The target was a putative aspartyl protease from Mucilaginibacter.

Target sequence: MSYNLKVLTNGLVICEISVVNPGTGKTATCNALIDTGAEITLLCPSVFDELEFNDNQLAEGGTSSLDGDGKSKVAIVDMKLPSTNWTSFRTLVYRKDISKRVEYDAIIGVNILRNYQFVYHGAKKTAWLDEV

Starting nanobody, numbered sequentially along the chain: QVQLVESGGGLVQAGGSLRLSCAASGSISGIDGTGWYRQAPGKQRDFLAVIDALGNTYYADSVKGRFTISRDNAKNTAYLQMNSLKVEDTAVYYCAAIVVGRPGLEYWGQGTQVTVSS

A model of the two together, with the target as the first chain:
Amino acid sequence: MSYNLKVLTNGLVICEISVVNPGTGKTATCNALIDTGAEITLLCPSVFDELEFNDNQLAEGGTSSLDGDGKSKVAIVDMKLPSTNWTSFRTLVYRKDISKRVEYDAIIGVNILRNYQFVYHGAKKTAWLDEV
Amino acid sequence: QVQLVESGGGLVQAGGSLRLSCAASGSISGIDGTGWYRQAPGKQRDFLAVIDALGNTYYADSVKGRFTISRDNAKNTAYLQMNSLKVEDTAVYYCAAIVVGRPGLEYWGQGTQVTVSS
Repeated sequence: MSYNLKVLTNGLVICEISVVNPGTGKTATCNALIDTGAEITLLCPSVFDELEFNDNQLAEGGTSSLDGDGKSKVAIVDMKLPSTNWTSFRTLVYRKDISKRVEYDAIIGVNILRNYQFVYHGAKKTAWLDEV
Repeated sequence: QVQLVESGGGLVQAGGSLRLSCAASGSISGIDGTGWYRQAPGKQRDFLAVIDALGNTYYADSVKGRFTISRDNAKNTAYLQMNSLKVEDTAVYYCAAIVVGRPGLEYWGQGTQVTVSS
């Protein structure tokens, strides 16, 4: 199964994602950067906060890899790519500031990507994820 | 698929300590994080702590400073050290493994009862 991704003119690879608070069903949709240089999956504060997590769904901490800013919040979400036939999957997401402008408000890291074959054909402006 | 087995629950007096273990077996590649939850009768399941694939730890405010999550990767086992236990910590404690993949799943252990008496 192949899951087509969008390659922007500047070469960045993005996809639309849907993120769901599993306790309430509250949903947020945004674009995510496919980033093989990121070890974890991030949501910008506006998207994370739109999910309206209760205190019983949140944890804080995590200093060594995230610069120890003390504002690192983590939650578990259901995530899917609405423009594909991906089934939803459950993952950890981290609340973290990302680039202020732009084509994306989330980053999909290798914690997700390592489970797929990621193909990037920059000259053709095509990219996709395959089941291995 | 992943199998999780919790152990270490039991009866303890308030102020006491317990250490819970969560042993993982089966297809353990792709575990993105291991967490602990608890549920008291008639209440929502509470997220308590998680250790991610990088080894970073995160805690709910209700247990921060009292509970410590850790992991031994060689044994595929996560631990929850619970100190300064209170009667309100009485609950069934569950470990969970977050497995990202196709299909991505969250696996749960059977739960272990922790009862804190005054």

All structures and binding effects here were computed, not measured, and may be mistaken.

The first variant, V100S/G101S, altered the binder's CDR3, where V100 lay against target F89, T91 and I112, and G101 only brushed F89 and Y116. The binder's predicted hold was stronger, and this became the best design so far. S100 stayed against I112 and hydrogen-bonded to T91 and, through backbone, to N115, while S101 made little contact. Binder D32 also gained a salt bridge to target R114. A small polar residue probably suits position 100, although the substitutions were not separated.

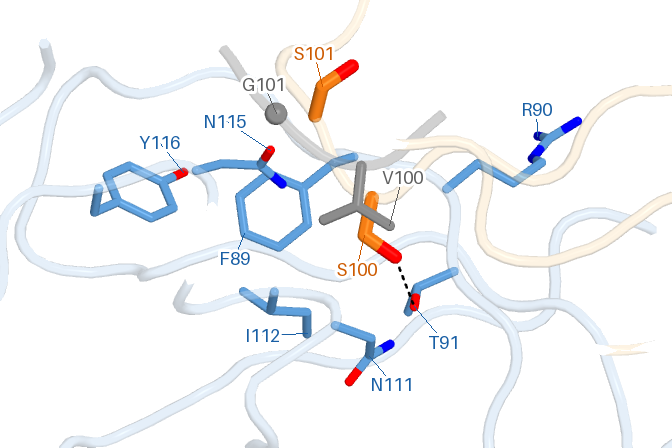
V100S/G101S near target F89, T91, I112 and N115, with old side chains gray, new ones orange and target residues blue. Here and below, any dashes link polar atoms that lie close in one sampled model; only those that persist from model to model count as bonds in the text.

S100R replaced that serine, the partner of target T91, I112 and N115. Placed in the best design so far, it shifted predicted binding very unfavorably. The arginine reached target F89, N115 and Y116 and paired with E131, but the serine's hydrogen bonds vanished, as did binder R102's salt bridge to E131. The long side chain apparently gave up a snug fit only to compete with its neighbor.

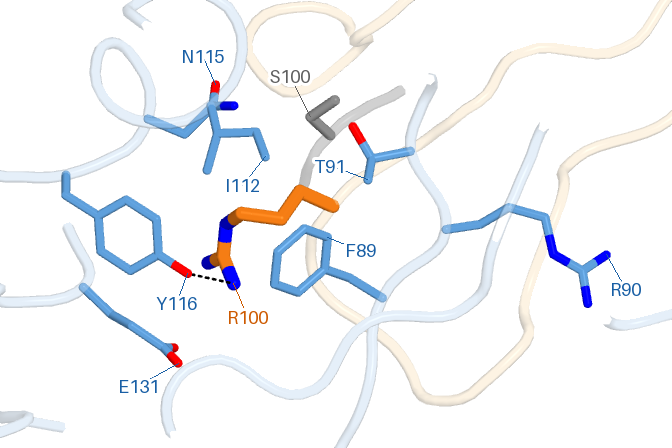
S100R with target T91, N115, Y116 and E131.

V99W enlarged a CDR3 residue that only grazed target R90. The result was a worse predicted binder. W99 formed a backbone-to-backbone hydrogen bond with R90, but binder S100 lost its bond to N115 and R102 lost E131. The bulky ring may have nudged the loop out of place.

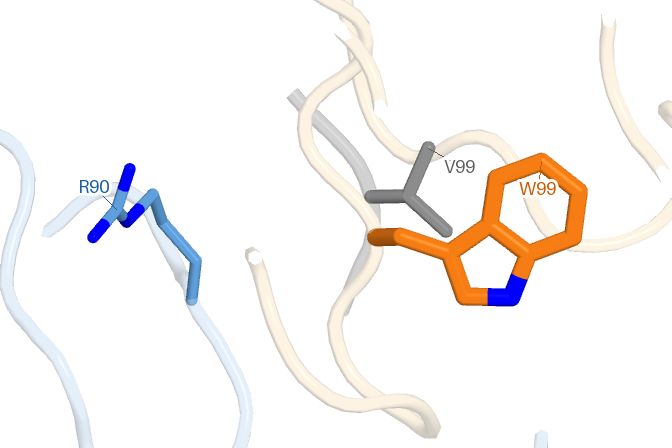
V99W beside target R90.

Y58K/I98V changed the CDR2 tyrosine covering target A59, E60, G61, V74 and Y94, and the CDR3 isoleucine resting on I76 and T91. In this variant, the modelled hold was far weaker. No reliable bound arrangement emerged, so new contacts could not be read. Either substitution could have removed important nonpolar packing.

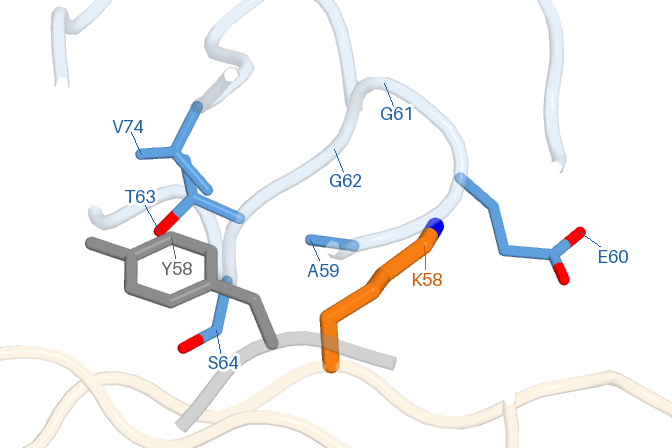
Y58K with target A59, E60, G61 and V74.

G30H/D32S altered CDR1, where G30 scarcely met target R114, and D32 formed a salt bridge with it while touching N111. The pair shifted predicted binding unfavorably. H30 hydrogen-bonded to target N115, but S32 hardly reached either former partner. Losing the charge pair is a plausible cause, though histidine may have contributed.

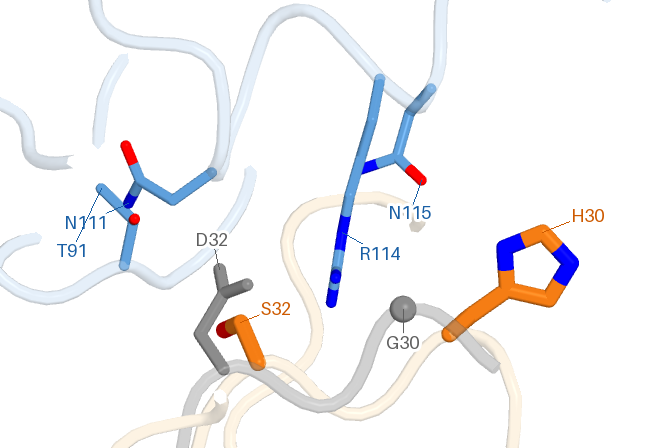
G30H/D32S near target N111, R114 and N115.

Y58V/Y59R replaced both the CDR2 ring over target A59 to G61, V74 and Y94, and its neighbor, whose backbone bonded to that of E60. This gave a much worse predicted binder. V58 no longer reached E60 or Y94, R59 lacked the backbone bond, and binder D52 lost its hydrogen bond to Y94. Together, the substitutions seem to have loosened CDR2 from the target strand.

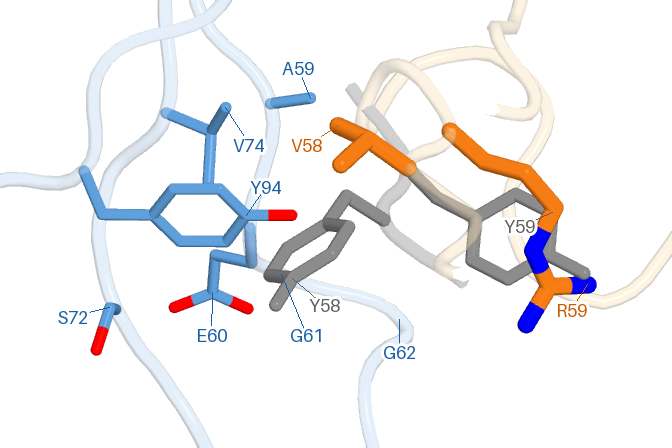
Y58V/Y59R with target A59, E60, V74 and Y94.

L54Q made a CDR2 residue polar where it leaned on target E39. The predicted hold was essentially unchanged, and leucine was kept. Glutamine only skimmed E39, I40 and Y94, suggesting that the leucine's packing mattered little.

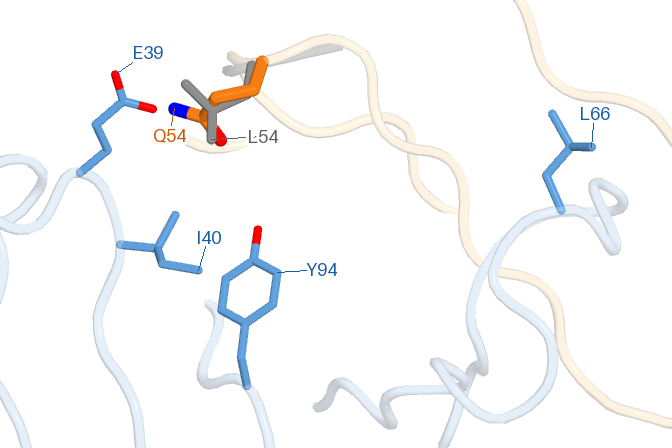
L54Q near target E39, I40 and Y94.

G30F/D52R changed the CDR1 glycine loosely adjoining target R114 and the CDR2 aspartate hydrogen-bonded to Y94. Predicted binding moved in the unfavorable direction. F30 found little to touch, R52 settled against target L92 without the Y94 bond, and binder D32 lost its salt bridge. Either the long positive side chain or the added CDR1 bulk could have been responsible.

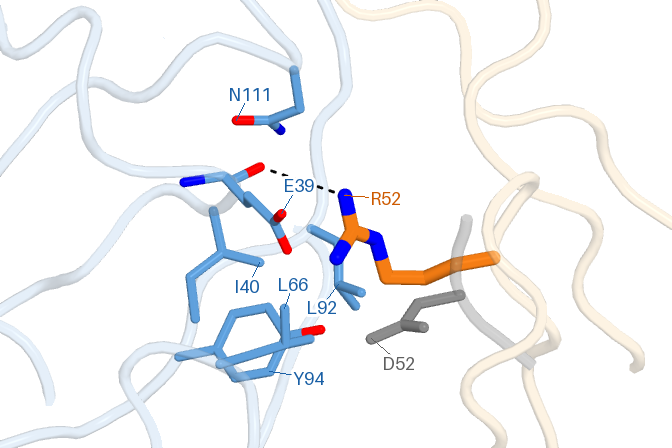
D52R with target L92 and Y94.

Y58F removed only the hydroxyl from the ring covering target A59, E60, G61, V74 and Y94. It gave a better predicted binder and became the best design so far. Phenylalanine kept all that packing and also touched T63. This patch, lined with backbone and nonpolar groups, probably rewards a flat ring while offering the hydroxyl no dependable partner.

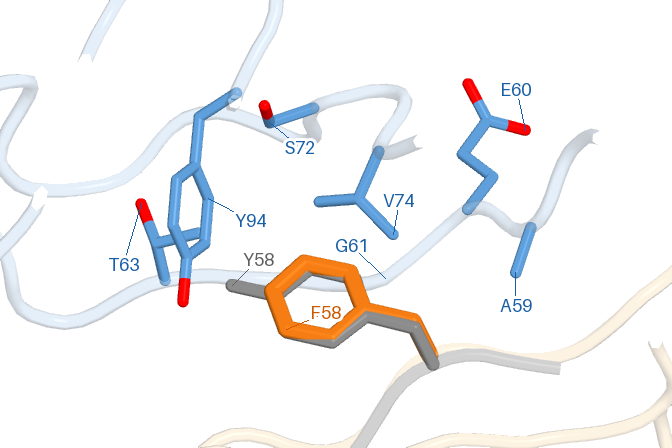
Y58F with target A59, G61, T63, V74 and Y94.

In the F58 design, binder G30 made a backbone hydrogen bond to target R114, and L54 touched E39 and I40. With G30E/L54N, the computed hold was about the same, and neither substitution was kept. E30 preserved the backbone bond without forming a salt bridge, while N54 traded packing for a hydrogen bond to E39. Both positions appeared tolerant.

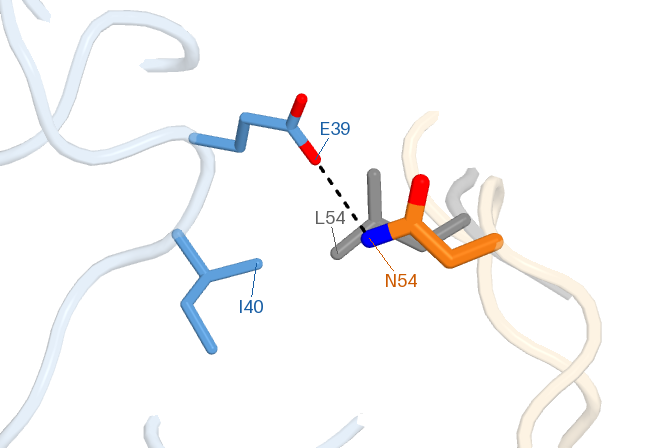
L54N beside target E39 and I40.

D32M/F58L replaced the CDR1 partner of target R114 and the CDR2 ring over the patch around A59 and V74. It shifted predicted binding sharply for the worse. The complex could not be modelled with confidence. Methionine cannot form a salt bridge and leucine lacks a broad flat face, but their separate costs remained unknown.

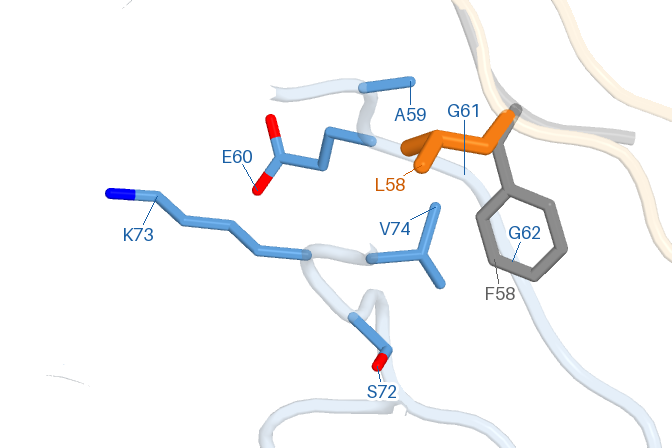
F58L near target A59, G61 and V74, with the variant laid onto the earlier design's pose.

F58I changed that ring alone, at its seat on target A59, E60, G61, T63, V74 and Y94. The outcome was a far worse predicted binder. Isoleucine reached only A59 and V74, and binder framework residues D46 and F47 lost packing along target N56 to L58. Hydrophobicity alone was evidently insufficient: the ring's shape probably helped seat the neighboring framework too.

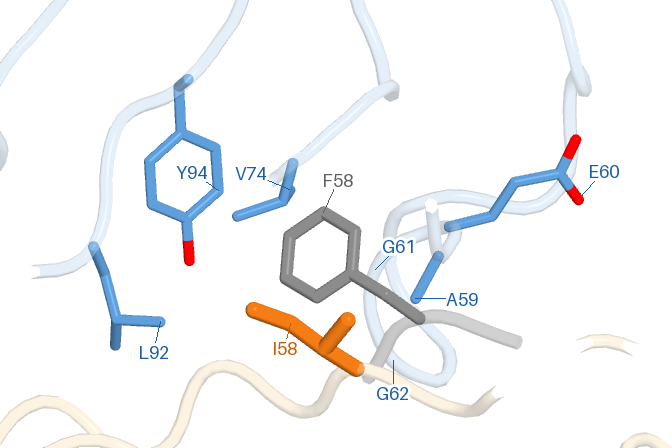
F58I with target A59, G61, V74 and Y94.

G30L added a side chain where CDR1 made a backbone hydrogen bond to target R114. The modelled hold barely changed, so glycine stayed. Leucine kept the bond and added no packing, consistent with a contact that needs no particular side chain.

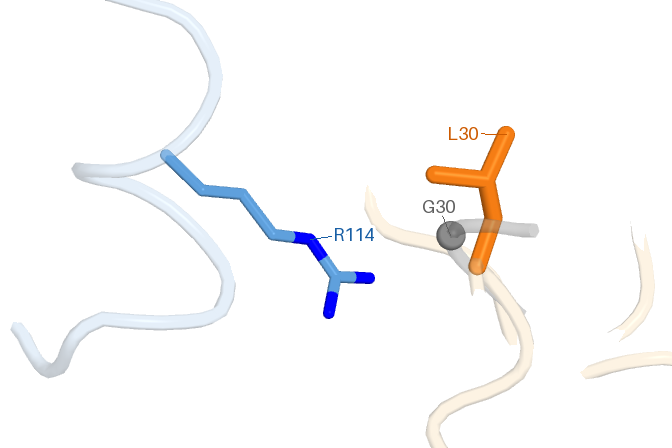
G30L beside target R114.

P103G/L105E altered CDR3 residues that only lightly touched target S88 and R90, respectively. The pair shifted predicted binding favorably and was carried into the best design so far. G103 formed a backbone-to-backbone hydrogen bond with S88, whereas E105 had no persistent target contact. Binder V99 gained a backbone bond to R114, and R102 left E131 to lie on T87 and bond to the backbone of N115. Unlike proline, glycine has a backbone NH and is flexible, which may have let the loop join the target strand. An indirect contribution from E105 could not be excluded.

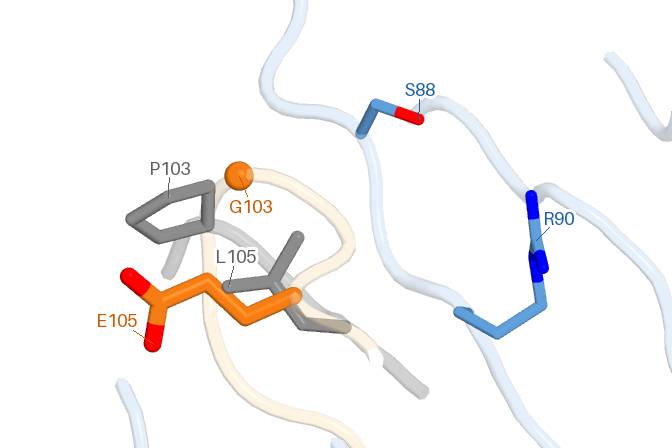
P103G/L105E with target S88 and R90.

N56G removed a side chain from the binder's CDR2 that had no lasting contact with the target. It made no real difference to predicted binding and was not retained. Glycine also stayed clear of the target, which likely explains the indifference.

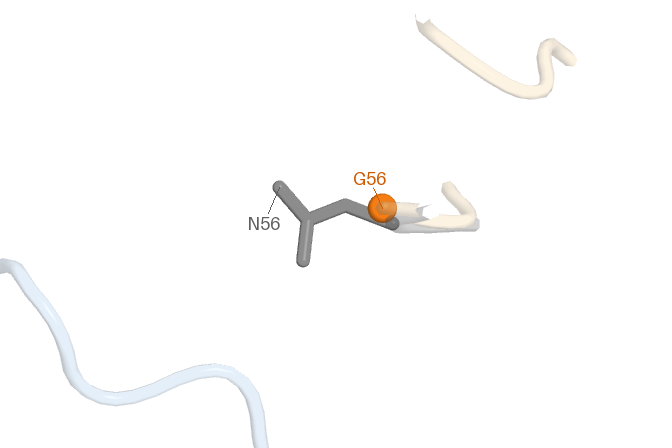
N56G, with no target residue close enough to be drawn.

V50Y/S101K enlarged the CDR2 valine resting on target L92 and the CDR3 serine lying loosely by S88 to R90 and N115. The binder's predicted hold was weaker. Y50 reached I76 as well as L92, and K101 lay against N115 and Y116. However, binder F58 lost A59, I98 lost T91, and G30's backbone bond to R114 passed to I31. The added bulk at either site may have displaced established contacts.

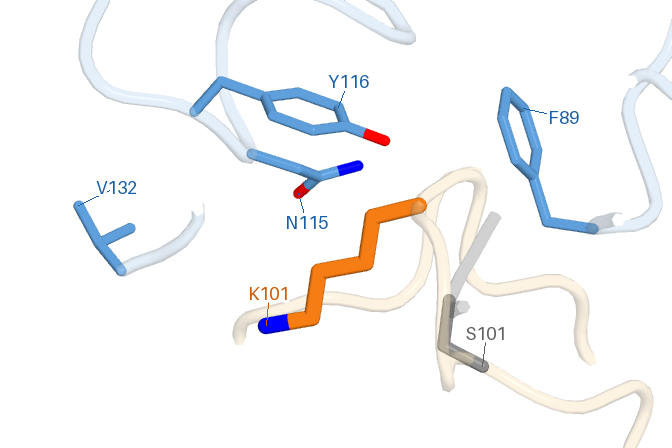
S101K near target F89, N115 and Y116, with the old binder laid onto the new pose.

The best design overall carried Y58F/V100S/G101S/P103G/L105E. It was predicted to bind far better than the starting nanobody, with a confidently modelled interface.

Final sequence: QVQLVESGGGLVQAGGSLRLSCAASGSISGIDGTGWYRQAPGKQRDFLAVIDALGNTFYADSVKGRFTISRDNAKNTAYLQMNSLKVEDTAVYYCAAIVSSRGGEEYWGQGTQVTVSS

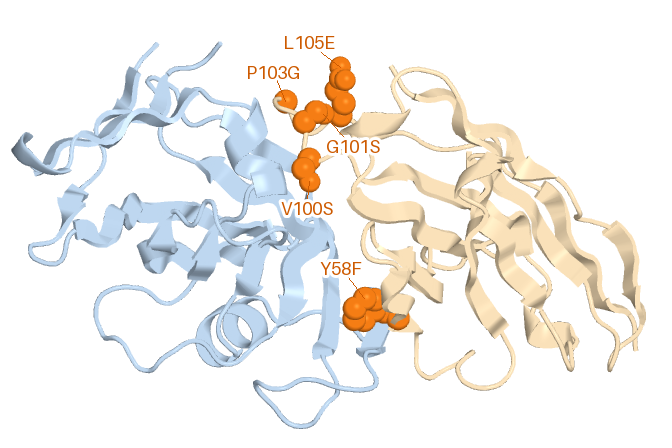
The final complex, with the target pale blue, the binder pale orange and side chains differing from the start as orange spheres.

For this target, the predictions favor an aromatic ring at binder position 58, preferably phenylalanine, over target A59 to G61, V74 and Y94. In CDR3 they favor a small polar residue at 100 beside target T91 and N115, and a backbone able to pair with S88, as G103 and G104 did. Binder D32, paired with target R114, and D52, bonded to Y94, look worth keeping, although neither was changed alone. The same caution applies to the nonpolar V50 and I98, by target L92 and I76. Binder F47 and Y59 supplied backbone bonds to target N56 and E60, while salt bridges from binder K64 to E60 and E106 to R90 were present but untested.

Binder positions 54 and 56 tolerated the substitutions tried, and 30 accepted leucine or glutamate. The predictions argue against a non-aromatic residue at 58, tryptophan at 99, arginine at 100, and enlarging 50 and 101 together. Larger side chains often found new contacts, but repeatedly did so at the expense of existing ones.